The target is an enamine/imine deaminase from Candidatus Cloacimonadota.

Target sequence: MQSVNTHLAPAAIGPYSQGILMNNTLFISGQLGIDPRTGEMPMSFEAQANLVFNHIKSILDAASMGFAHVVKVTVYLDDMNHFSLLNDIYTRNFSAPFPAREVVEVSRLPKDAMIEIAVIAMK

Starting nanobody, numbered sequentially along the chain: QLQLVESGGGLVQAGGSMRLSCAASGSIIKKVVGWHRQAPGKQRELVAAIYRALTKYDDSVKGRFTISRDNTKNTVYLQMNSLKVEDTAVYYCARYDSSGSSYHDYWGQGTQVTVSS

Structure prediction before any mutation:
């Protein structure tokens, strides 16, 4: 079991790793729209979502993978009314064939985020 | 069907304090709510915004203004301390559009704040 880390994504601030690589499978922890340089979270869904995808990209890059290796995506939303905008941003990062995906609305996310995404990637 | 009603504005001397209220007719729990202001001849500018426990402030008001919310009353407050003449403006409450890049879906009618020297 190997940890995957990059300073281009928010540092782990608790008992977790940014990513874990095992048997050519990368598990990326849920990413939040926090700027890793300032620690601040923008107050817009689009800005948070773009940061989340940038963080996922950076962690994939650190494991010598890309979005094409992603096989499973879990999306947590603060409000399902963001679903259409989520899909617009999502398709800027993924192409067909799309990974398996689930999207759920939650009552609250860490740090009062609007979106959190976790992925599983395989080579 | 969403209505935002601002109150609490008026005349105050420089250095004084004032608290604005924004009552919403619907839930604000999962929504970004902000205060904007517009001085005569100027464009409307963001003063402060709140989403759950997250807050943001324009640099010109940091340390002087505090935004807060009471979810049980669907009300957002702006506590304004150490007021300056340049804070004179109409203050608008806004709830932001969460489905796109726009932050300003719904606006109140505004409340005048006048700071005299």
């Amino acid at each position: 079991m190997q940890s995957v880390n990059t300073h281009l994504a928010p540092a782990a601030i608790g008992p977790y790793s940014q990513g874990i690589l095992m048997n050519n499978t990368l598990f990326i922890s849920g990413q939040l729209g926090i700027d890793p340089r300032t620690g601040e979270m923008p107050m817009s869904f689009e800005a948070q979502a773009n940061l989340v995808f940038n963080h996922i990209k950076s962690i994939l890059d650190a494991a010598s993978m890309g979005f094409a290796h992603v096989v499973k995506v879990t999306v947590y939303l603060d409000d399902m009314n963001h679903f259409s905008l989520l899909n617009d941003i999502y398709t800027r990062n993924f192409s067909a064939p799309f990974p398996a995906r689930e999207v759920v609305e939650v009552s609250r996310l860490p740090k009062d985020a609007m979106i959190e995404i976790a992925v599983i990637a395989m080579k | 069907q969403l209505q935002l009603v601002e109150s609490g504005g008026g005349l105050v001397q420089a250095g004084g304090s004032m608290r604005l209220s924004c009552a919403a007719s619907g839930s604000i729990i999962k929504k970004v709510v902000g205060w904007h202001r517009q001085a005569p001849g100027k464009q409307r500018e963001l003063v402060a915004a709140i989403y759950r426990a997250l807050t943001k402030y324009d640099d010109s008001v940091k340390g002087r203004f505090t935004i807060s919310r009471d979810n049980t009353k669907n009300t957002v407050y702006l506590q304004m301390n150490s007021l300056k003449v340049e804070d004179t403006a109409v203050y608008y409450c806004a709830r932001y559009d969460s489905s796109g890049s726009s932050y300003h879906d719904y606006w109140g009618q505004g409340t005048q704040v006048t700071v005299s020297s």

Nothing here is measured: every structure and every effect on binding is a computed prediction.

Following p.Arg52Lys/p.Leu54Ile/p.Ser101Glu, the target is predicted to be bound far worse than by the starting design, our first reference. In the binder's CDR2, Arg52 hydrogen-bonds to the backbone of target Ser107 and rests against Arg108 and Asp112. Binder Leu54 lies against target Met41 and Asp112, while Ser101 in CDR3 has no stable partner. The variant cannot be placed reliably on the target. Lysine keeps the charge and isoleucine the hydrophobicity, so shape may matter here, although the added glutamate could also be responsible.

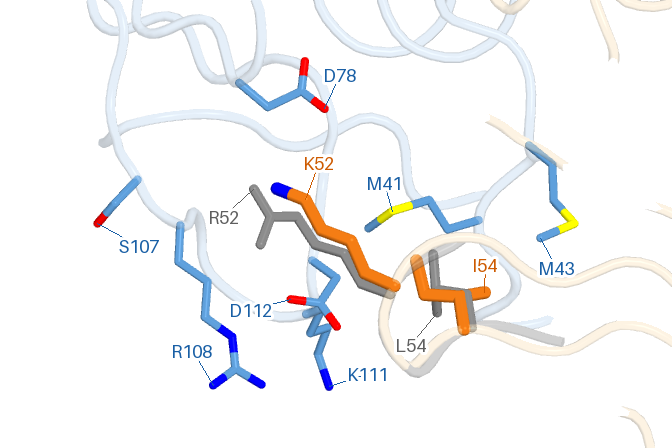
The p.Arg52Lys/p.Leu54Ile mutations near target Met41, Ser107, Arg108 and Asp112, with old side chains in gray, new ones in orange and target residues in blue. Dashes in these pictures mark polar contacts in a single prediction; the description keeps to bonds found in a majority of the models.

With p.Lys56Glu/p.Ser101Tyr, the binder is predicted to underperform the reference. Binder Lys56 leans on target Met43; glutamate keeps that contact and adds a hydrogen bond to the Met43 backbone. The new Tyr101 only grazes target Ser84 and Leu85. These contacts do not explain the loss, and they show that a variant can gain a hydrogen bond and still fare worse.

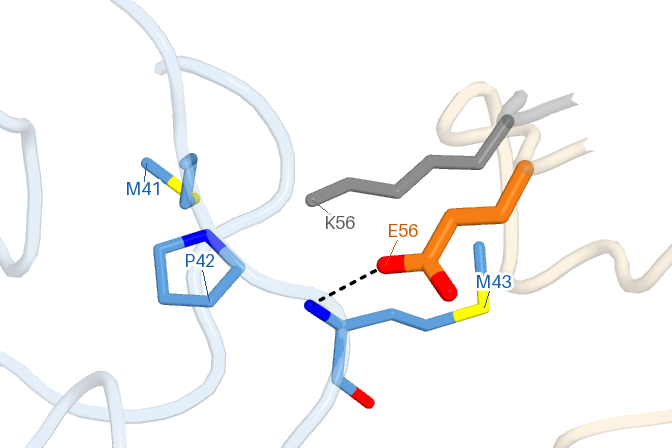
The p.Lys56Glu mutation beside target Met41, Pro42 and Met43.

Computed affinity following p.Ala49Tyr/p.Gly100Pro turns out much lower. Both positions lie at the margin of the interface, with binder Ala49 brushing target Met43 and binder Gly100 brushing target Leu85. No dependable binding geometry emerges for the variant. A bulky ring may crowd the base of CDR2, or proline may deny CDR3 a backbone shape that glycine allows.

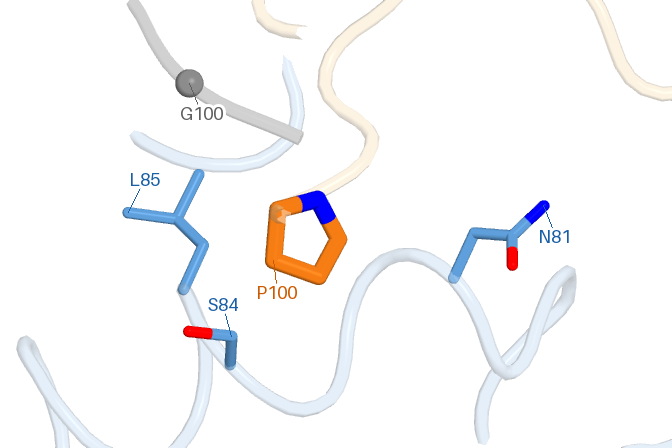
The p.Gly100Pro mutation, overlaid on the reference pose, with target Asn81, Ser84 and Leu85.

The p.Val32Arg/p.Tyr51Gly/p.Ala53Gly variant is one to drop, with far weaker predicted binding. In the reference, Val32 of CDR1 and Tyr51 of CDR2 both press on target Met43, and the tyrosine also meets target Met114 and hydrogen-bonds to Asp78. Binder Ala53 bonds through its backbone to target Asp112. The variant has no well-defined position, plausibly because removing a ring and adding a charge spoils the nonpolar cover over the methionines.

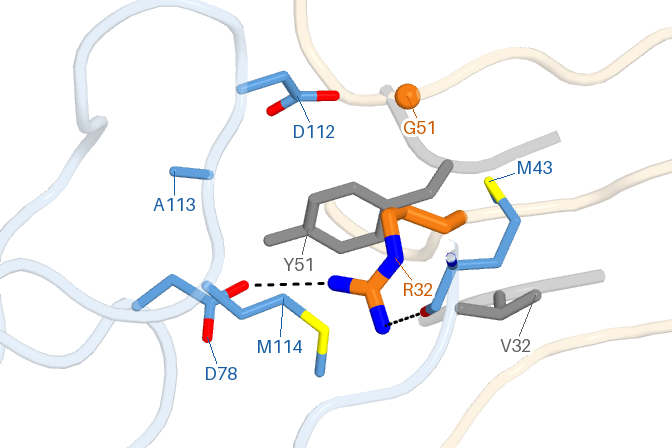
The p.Val32Arg/p.Tyr51Gly mutations with target Met43, Asp78 and Met114.

Consider p.Tyr51Pro/p.Arg52Lys/p.Ser98Gly, which sharply worsens modelled binding. Besides replacing Tyr51 and Arg52 in CDR2, it removes the hydroxyl of binder Ser98, a CDR3 residue that hydrogen-bonds to target His82. The resulting complex is too uncertain for its contacts to be read. Proline cannot reproduce tyrosine's reach to target Asp78 and may distort the loop, but its share of the loss is not isolated.

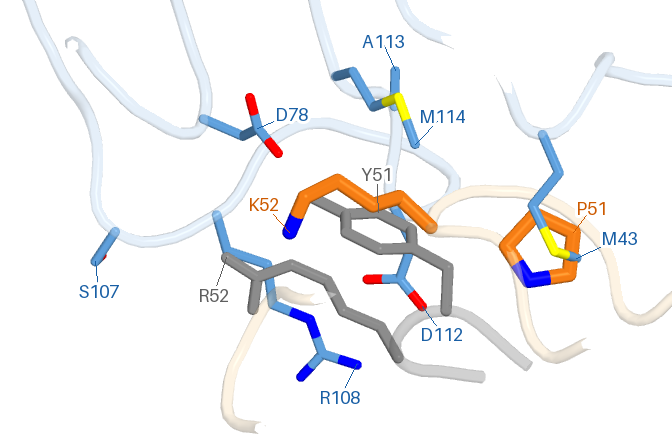
The p.Tyr51Pro/p.Arg52Lys mutations, overlaid on the reference pose, with target Asp78, Ser107, Asp112 and Met114.

For p.Lys30Asn/p.Lys56Tyr/p.Asp97Asn, the predicted result is a large loss of binding relative to the reference. Lys30 in CDR1 forms a salt bridge with target Glu105, hydrogen-bonds to the Asp78 backbone and lies along Asp79. Binder Lys56 touches target Met43, while binder Asp97 has no regular partner. The variant finds no convincing fit. A short, neutral asparagine is probably a poor substitute for lysine at this acidic patch, though the other mutations may contribute.

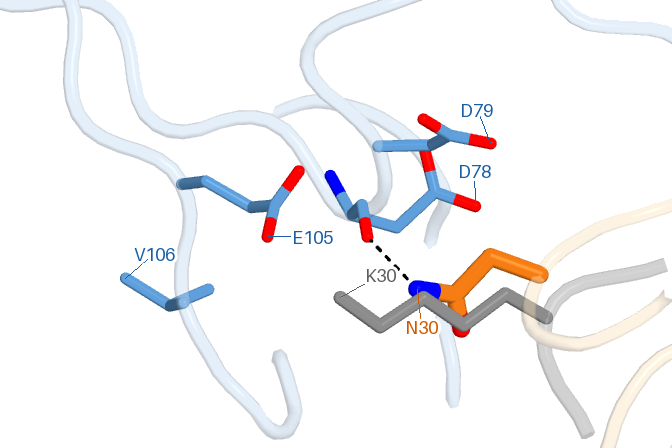
The p.Lys30Asn mutation with target Asp78, Asp79, Glu105 and Val106.

Following p.Ala53Ser, the target is expected to be bound better than by the reference. Binder residue 53 keeps its backbone hydrogen bond to target Asp112, and the new hydroxyl now bonds to the same aspartate. Because the mutation stands alone, the gain belongs to it. The likely reason is that serine supplies a donor beside an available acceptor while adding very little bulk. This variant becomes the reference.

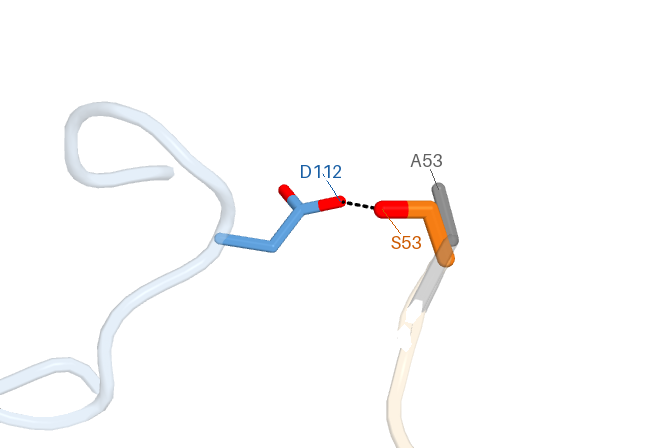
The p.Ala53Ser mutation beside target Asp112.

With p.Lys31Asn/p.Val32Asn/p.Leu54Tyr, the modelled binder falls far short of the new reference. Binder Lys31 loses the charge behind its salt bridge with target Asp79, and binder Val32, which sits against target Met43, turns polar. Binder Leu54, now only lightly touching target Met41, Met43, Lys111 and Asp112, becomes a larger aromatic residue. Any of these could hurt, and there is no trustworthy complex to tell them apart.

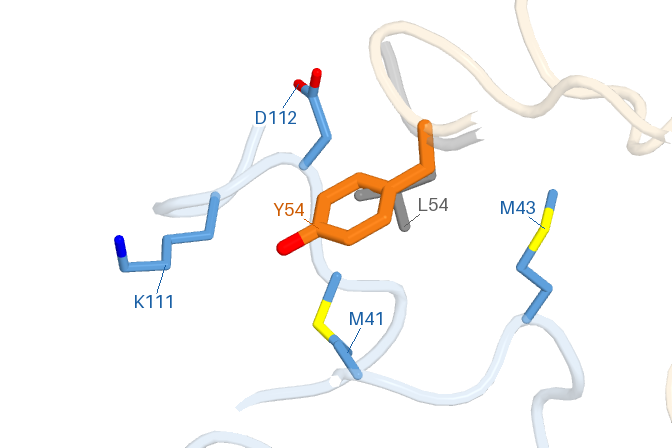
The p.Leu54Tyr mutation with target Met41, Met43, Lys111 and Asp112.

Predicted affinity following p.Lys30Arg/p.Leu54Arg/p.Ser102Gly turns out lower. Binder Arg30 reproduces the contacts of lysine, and position 102 has no lasting contact before or after. Binder Arg54 lies across target Met41 and Met43 and hydrogen-bonds to the backbones of Pro42 and Asp112. Meanwhile, binder Val32 loses its hold on Met43. One reading is that the long arginine at 54 makes its contacts at the expense of existing packing.

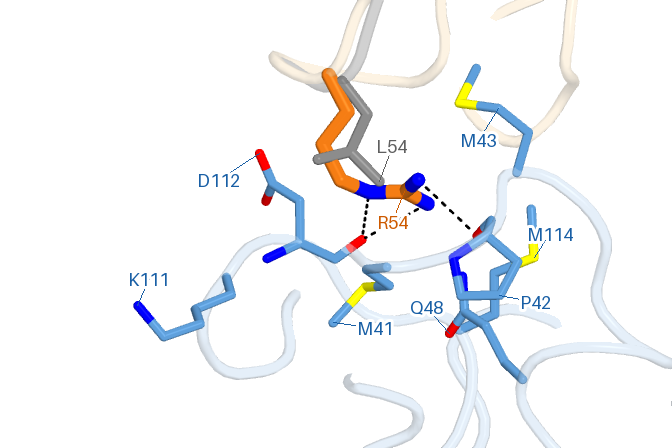
The p.Leu54Arg mutation with target Met41, Pro42, Met43 and Asp112.

The p.Lys30Asn/p.Thr55Glu variant is set aside, since it is computed to bind worse. Binder Asn30 still touches target Asp79, but the salt bridge to Glu105 and the hydrogen bond to the Asp78 backbone are gone. Binder position 55 skims target Met43 with either side chain. The contacts therefore point to position 30, which appears to need length and positive charge.

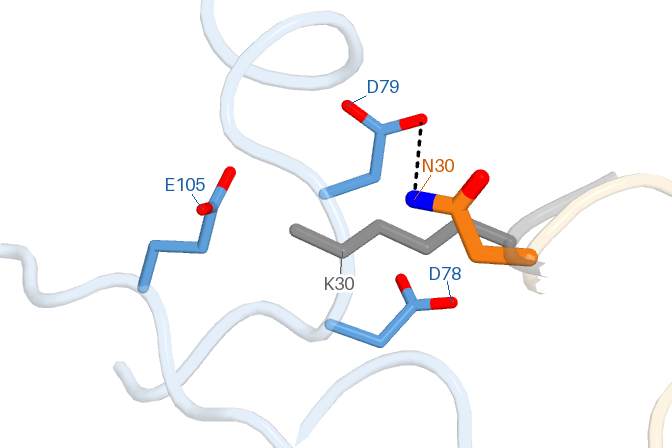
The p.Lys30Asn mutation with target Asp78, Asp79 and Glu105.

Consider p.Tyr51Asp/p.Thr55Val, which greatly weakens predicted binding. Binder Thr55 is peripheral, whereas Tyr51 spans target Met43, Met114 and Asp78. Where the variant would sit is unclear. Aspartate at 51 would remove the ring from the methionines and bring a negative charge toward Asp78, making it the likelier cause.

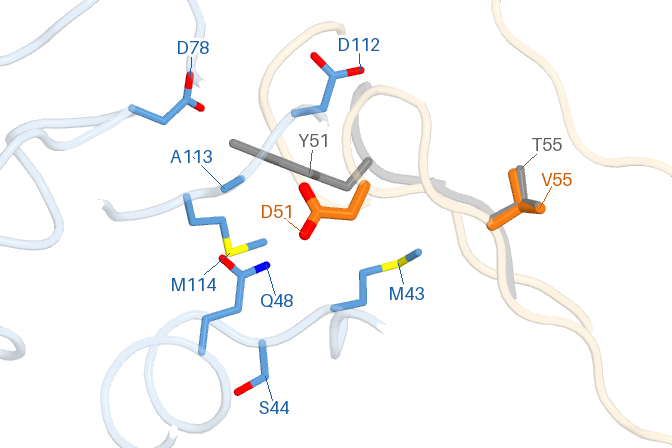
The p.Tyr51Asp/p.Thr55Val mutations, overlaid on the reference pose, with target Met43, Asp78 and Met114.

For p.Leu54Glu/p.Tyr103Val, the computed result is a steep loss of binding against the reference. Neither original residue is tightly engaged: binder Leu54 is near target Asp112 and its neighbours, and Tyr103 in CDR3 just reaches target Leu85. Even so, the variant has no reliable docking arrangement. Such light contacts hardly account for the loss, although repulsion between the new glutamate and Asp112 is a possibility.

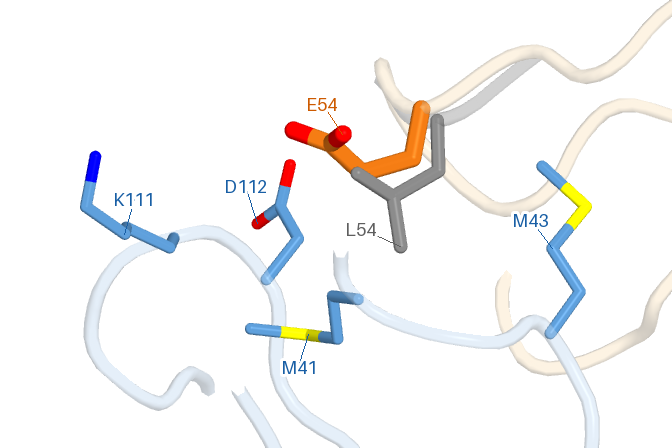
The p.Leu54Glu mutation with target Met41, Met43, Lys111 and Asp112.

Following p.Lys30Arg/p.Tyr51His/p.Leu54Asn, the target is predicted to be bound better than by the reference. Binder Arg30 retains the salt bridge to target Glu105 and the contacts with Asp78 and Asp79, and it adds packing against Glu105 and a hydrogen bond to the Val106 backbone. Binder His51 keeps the bond to target Asp78 and the contact with Met114, though not that with Met43. Binder Asn54 replaces leucine's loose contacts with hydrogen bonds to the backbones of target Lys111 and Asp112.

Arginine and asparagine both carry donors suited to exposed backbone carbonyls, which may underlie the gain, but this variant cannot assign credit. All three mutations join Ser53 in the reference.

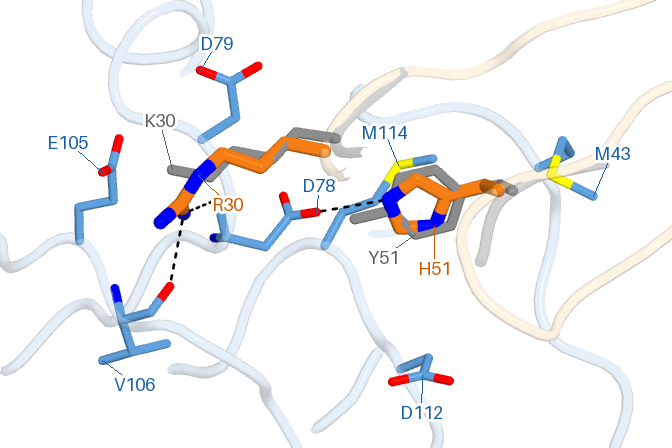
The p.Lys30Arg/p.Tyr51His mutations with target Asp78, Asp79, Glu105, Val106 and Met114.

With p.Ile50Trp/p.Arg52Thr/p.Tyr103Leu, the binder is expected to underperform this reference by a wide margin. Binder Arg52 now forms a salt bridge with target Asp78 alongside its contacts with Ser107 and Asp112. Binder Tyr103 rests on target Leu85, and binder Ile50 only grazes target Met43. No credible complex is obtained. Threonine has neither the reach nor the charge of arginine, a probable cost to which the bulky tryptophan and the lost tyrosine may add.

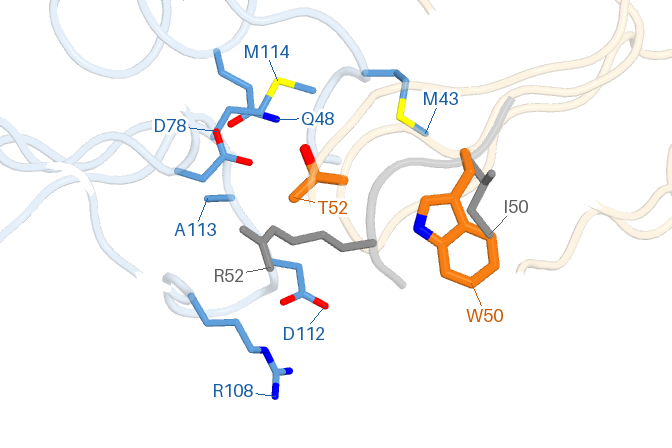
The p.Ile50Trp/p.Arg52Thr mutations, overlaid on the reference pose, with target Met43, Asp78, Arg108 and Asp112.

Modelled affinity following p.His51Leu/p.Thr55Phe/p.Tyr103Ser turns out far lower. Leucine cannot make the side-chain hydrogen bond from binder position 51 to target Asp78, and serine at 103 offers little surface to target Leu85. Phenylalanine adds bulk where binder Thr55 scarcely meets target Met43. Each is only a candidate explanation, because the variant's placement is unresolved.

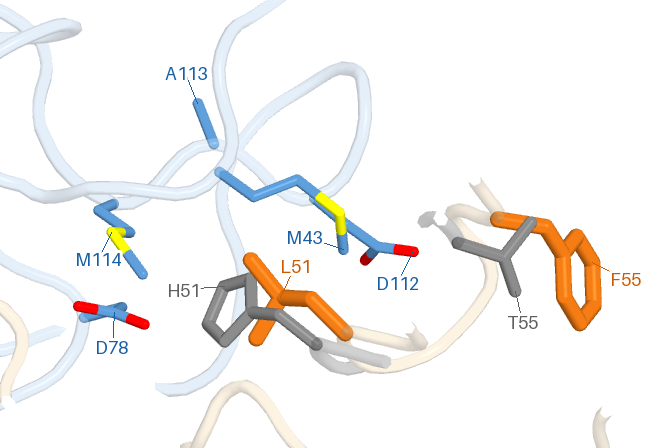
The p.His51Leu/p.Thr55Phe mutations with target Met43, Asp78 and Met114.

The p.Val32Leu/p.Gly100Leu variant is not kept; its predicted binding is weaker. Binder Leu32 meets target Met43 as valine does, while binder Leu100 loses glycine's faint contact with target Ser84 and Leu85. Elsewhere, binder Asn54 gains contact with Met43, and binder Ser98 trades its hydrogen bond to target His82 for simple packing. The larger side chains seem to shift their neighbours without improving the fit.

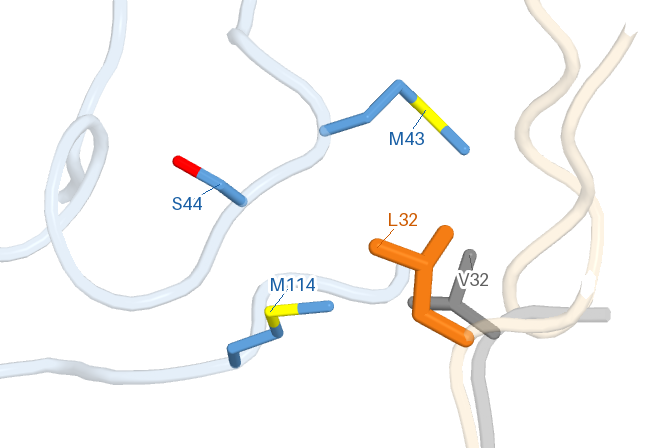
The p.Val32Leu mutation with target Met43, Ser44 and Met114.

Consider p.Arg30Tyr/p.Ser53Glu/p.Asn54Ser, which severely reduces computed binding. In the reference, these binder positions supply the salt bridge to target Glu105 and the hydrogen bonds around Lys111 and Asp112. The variant shows no clear binding mode. Removing a positive charge from the acidic patch and placing a negative one beside Asp112 are both likely to be costly, and serine may be too short to stand in for Asn54.

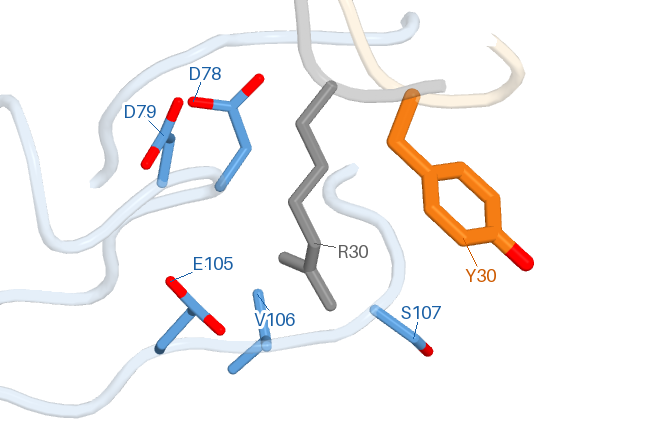
The p.Arg30Tyr mutation with target Asp78, Asp79, Glu105 and Val106.

For p.Tyr96Glu/p.Asp105Tyr, the predicted result is a gain in binding over the reference. Neither of these positions in the binder's CDR3 contacts the target consistently, before or after. The differences appear elsewhere, as binder His51 comes to rest on target Met43 and binder Ser98 gains packing against target His82. Direct contacts of the mutated residues do not explain the gain; an indirect effect on loop shape is plausible. Both mutations are carried into the reference.

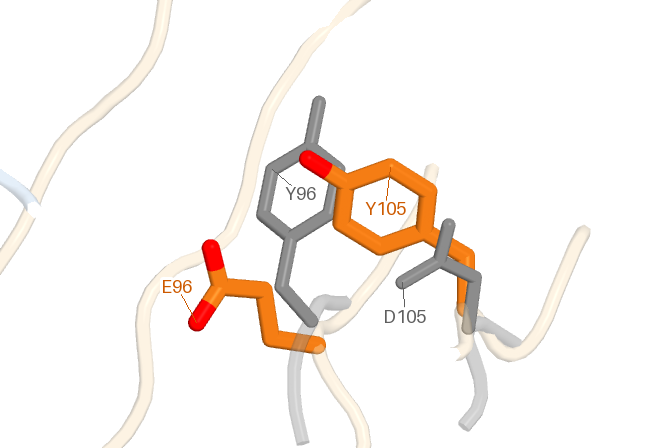
The p.Tyr96Glu/p.Asp105Tyr mutations, with no target residue near enough to be drawn.

Following p.His51Tyr, the target is expected to be bound far worse than by the reference. The restored tyrosine has the same target partners as histidine, lying against Met43 and Met114 and hydrogen-bonding to Asp78, so the contacts leave the difference unexplained. Perhaps the smaller ring reaches Asp78 while letting the rest of CDR2 sit more comfortably. This lone mutation does show that the predictions strongly prefer histidine in this background, and His51 stays.

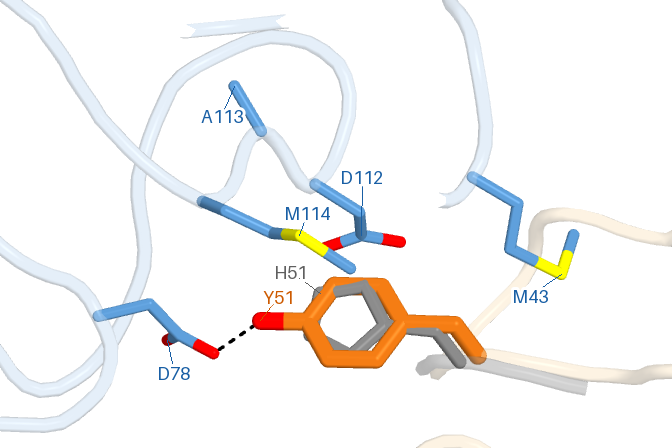
The p.His51Tyr mutation with target Met43, Asp78 and Met114.

The best design overall is therefore p.Lys30Arg/p.Tyr51His/p.Ala53Ser/p.Leu54Asn/p.Tyr96Glu/p.Asp105Tyr. It is predicted to bind far better than the starting nanobody, and its interface is modelled with confidence.

Final sequence: QLQLVESGGGLVQAGGSMRLSCAASGSIIRKVVGWHRQAPGKQRELVAAIHRSNTKYDDSVKGRFTISRDNTKNTVYLQMNSLKVEDTAVYYCAREDSSGSSYHYYWGQGTQVTVSS

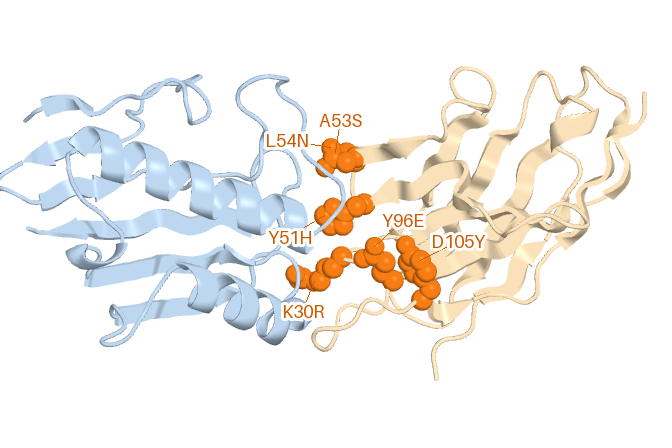
The whole final complex, with the target in pale blue, the binder in pale orange and the side chains that differ from the start as orange spheres.

What the predictions favor against this target is, first, long, positively charged side chains facing its acidic residues. Binder Arg30 pairs with target Glu105, binder Lys31 with target Asp79, and binder Arg52 with target Asp78. The arginines also hydrogen-bond to the target's backbone. Every variant that replaces Arg52 fares much worse, even with lysine, although each carries other mutations too.

Second, they favor compact hydrogen-bonding residues in CDR2: histidine at 51 for target Asp78 and the neighbouring methionines, serine at 53 for target Asp112, and asparagine at 54 for the backbone of target Lys111 and Asp112. The evidence is firmest for His51 and Ser53, each tested by a single mutation. Target Met43 is covered by binder Val32, His51 and Lys56. CDR3 meets the target's helical surface, with Ser98 against His82 and Ser101 hydrogen-bonded to Asp88, while the binder's Glu96 and Tyr105, tested only as a pair, appear to help indirectly.

The predictions argue against neutralizing the basic positions 30, 31 and 52, placing acidic side chains at 51, 53 or 54, removing the ring at 51 or returning it to tyrosine, and making Val32 larger or polar. Added bulk at the margins, at 49, 50, 55 or 100, also appears only in variants that fare worse. Most of these cautions come from combined mutations, so they mark changes to avoid without proving each one harmful on its own.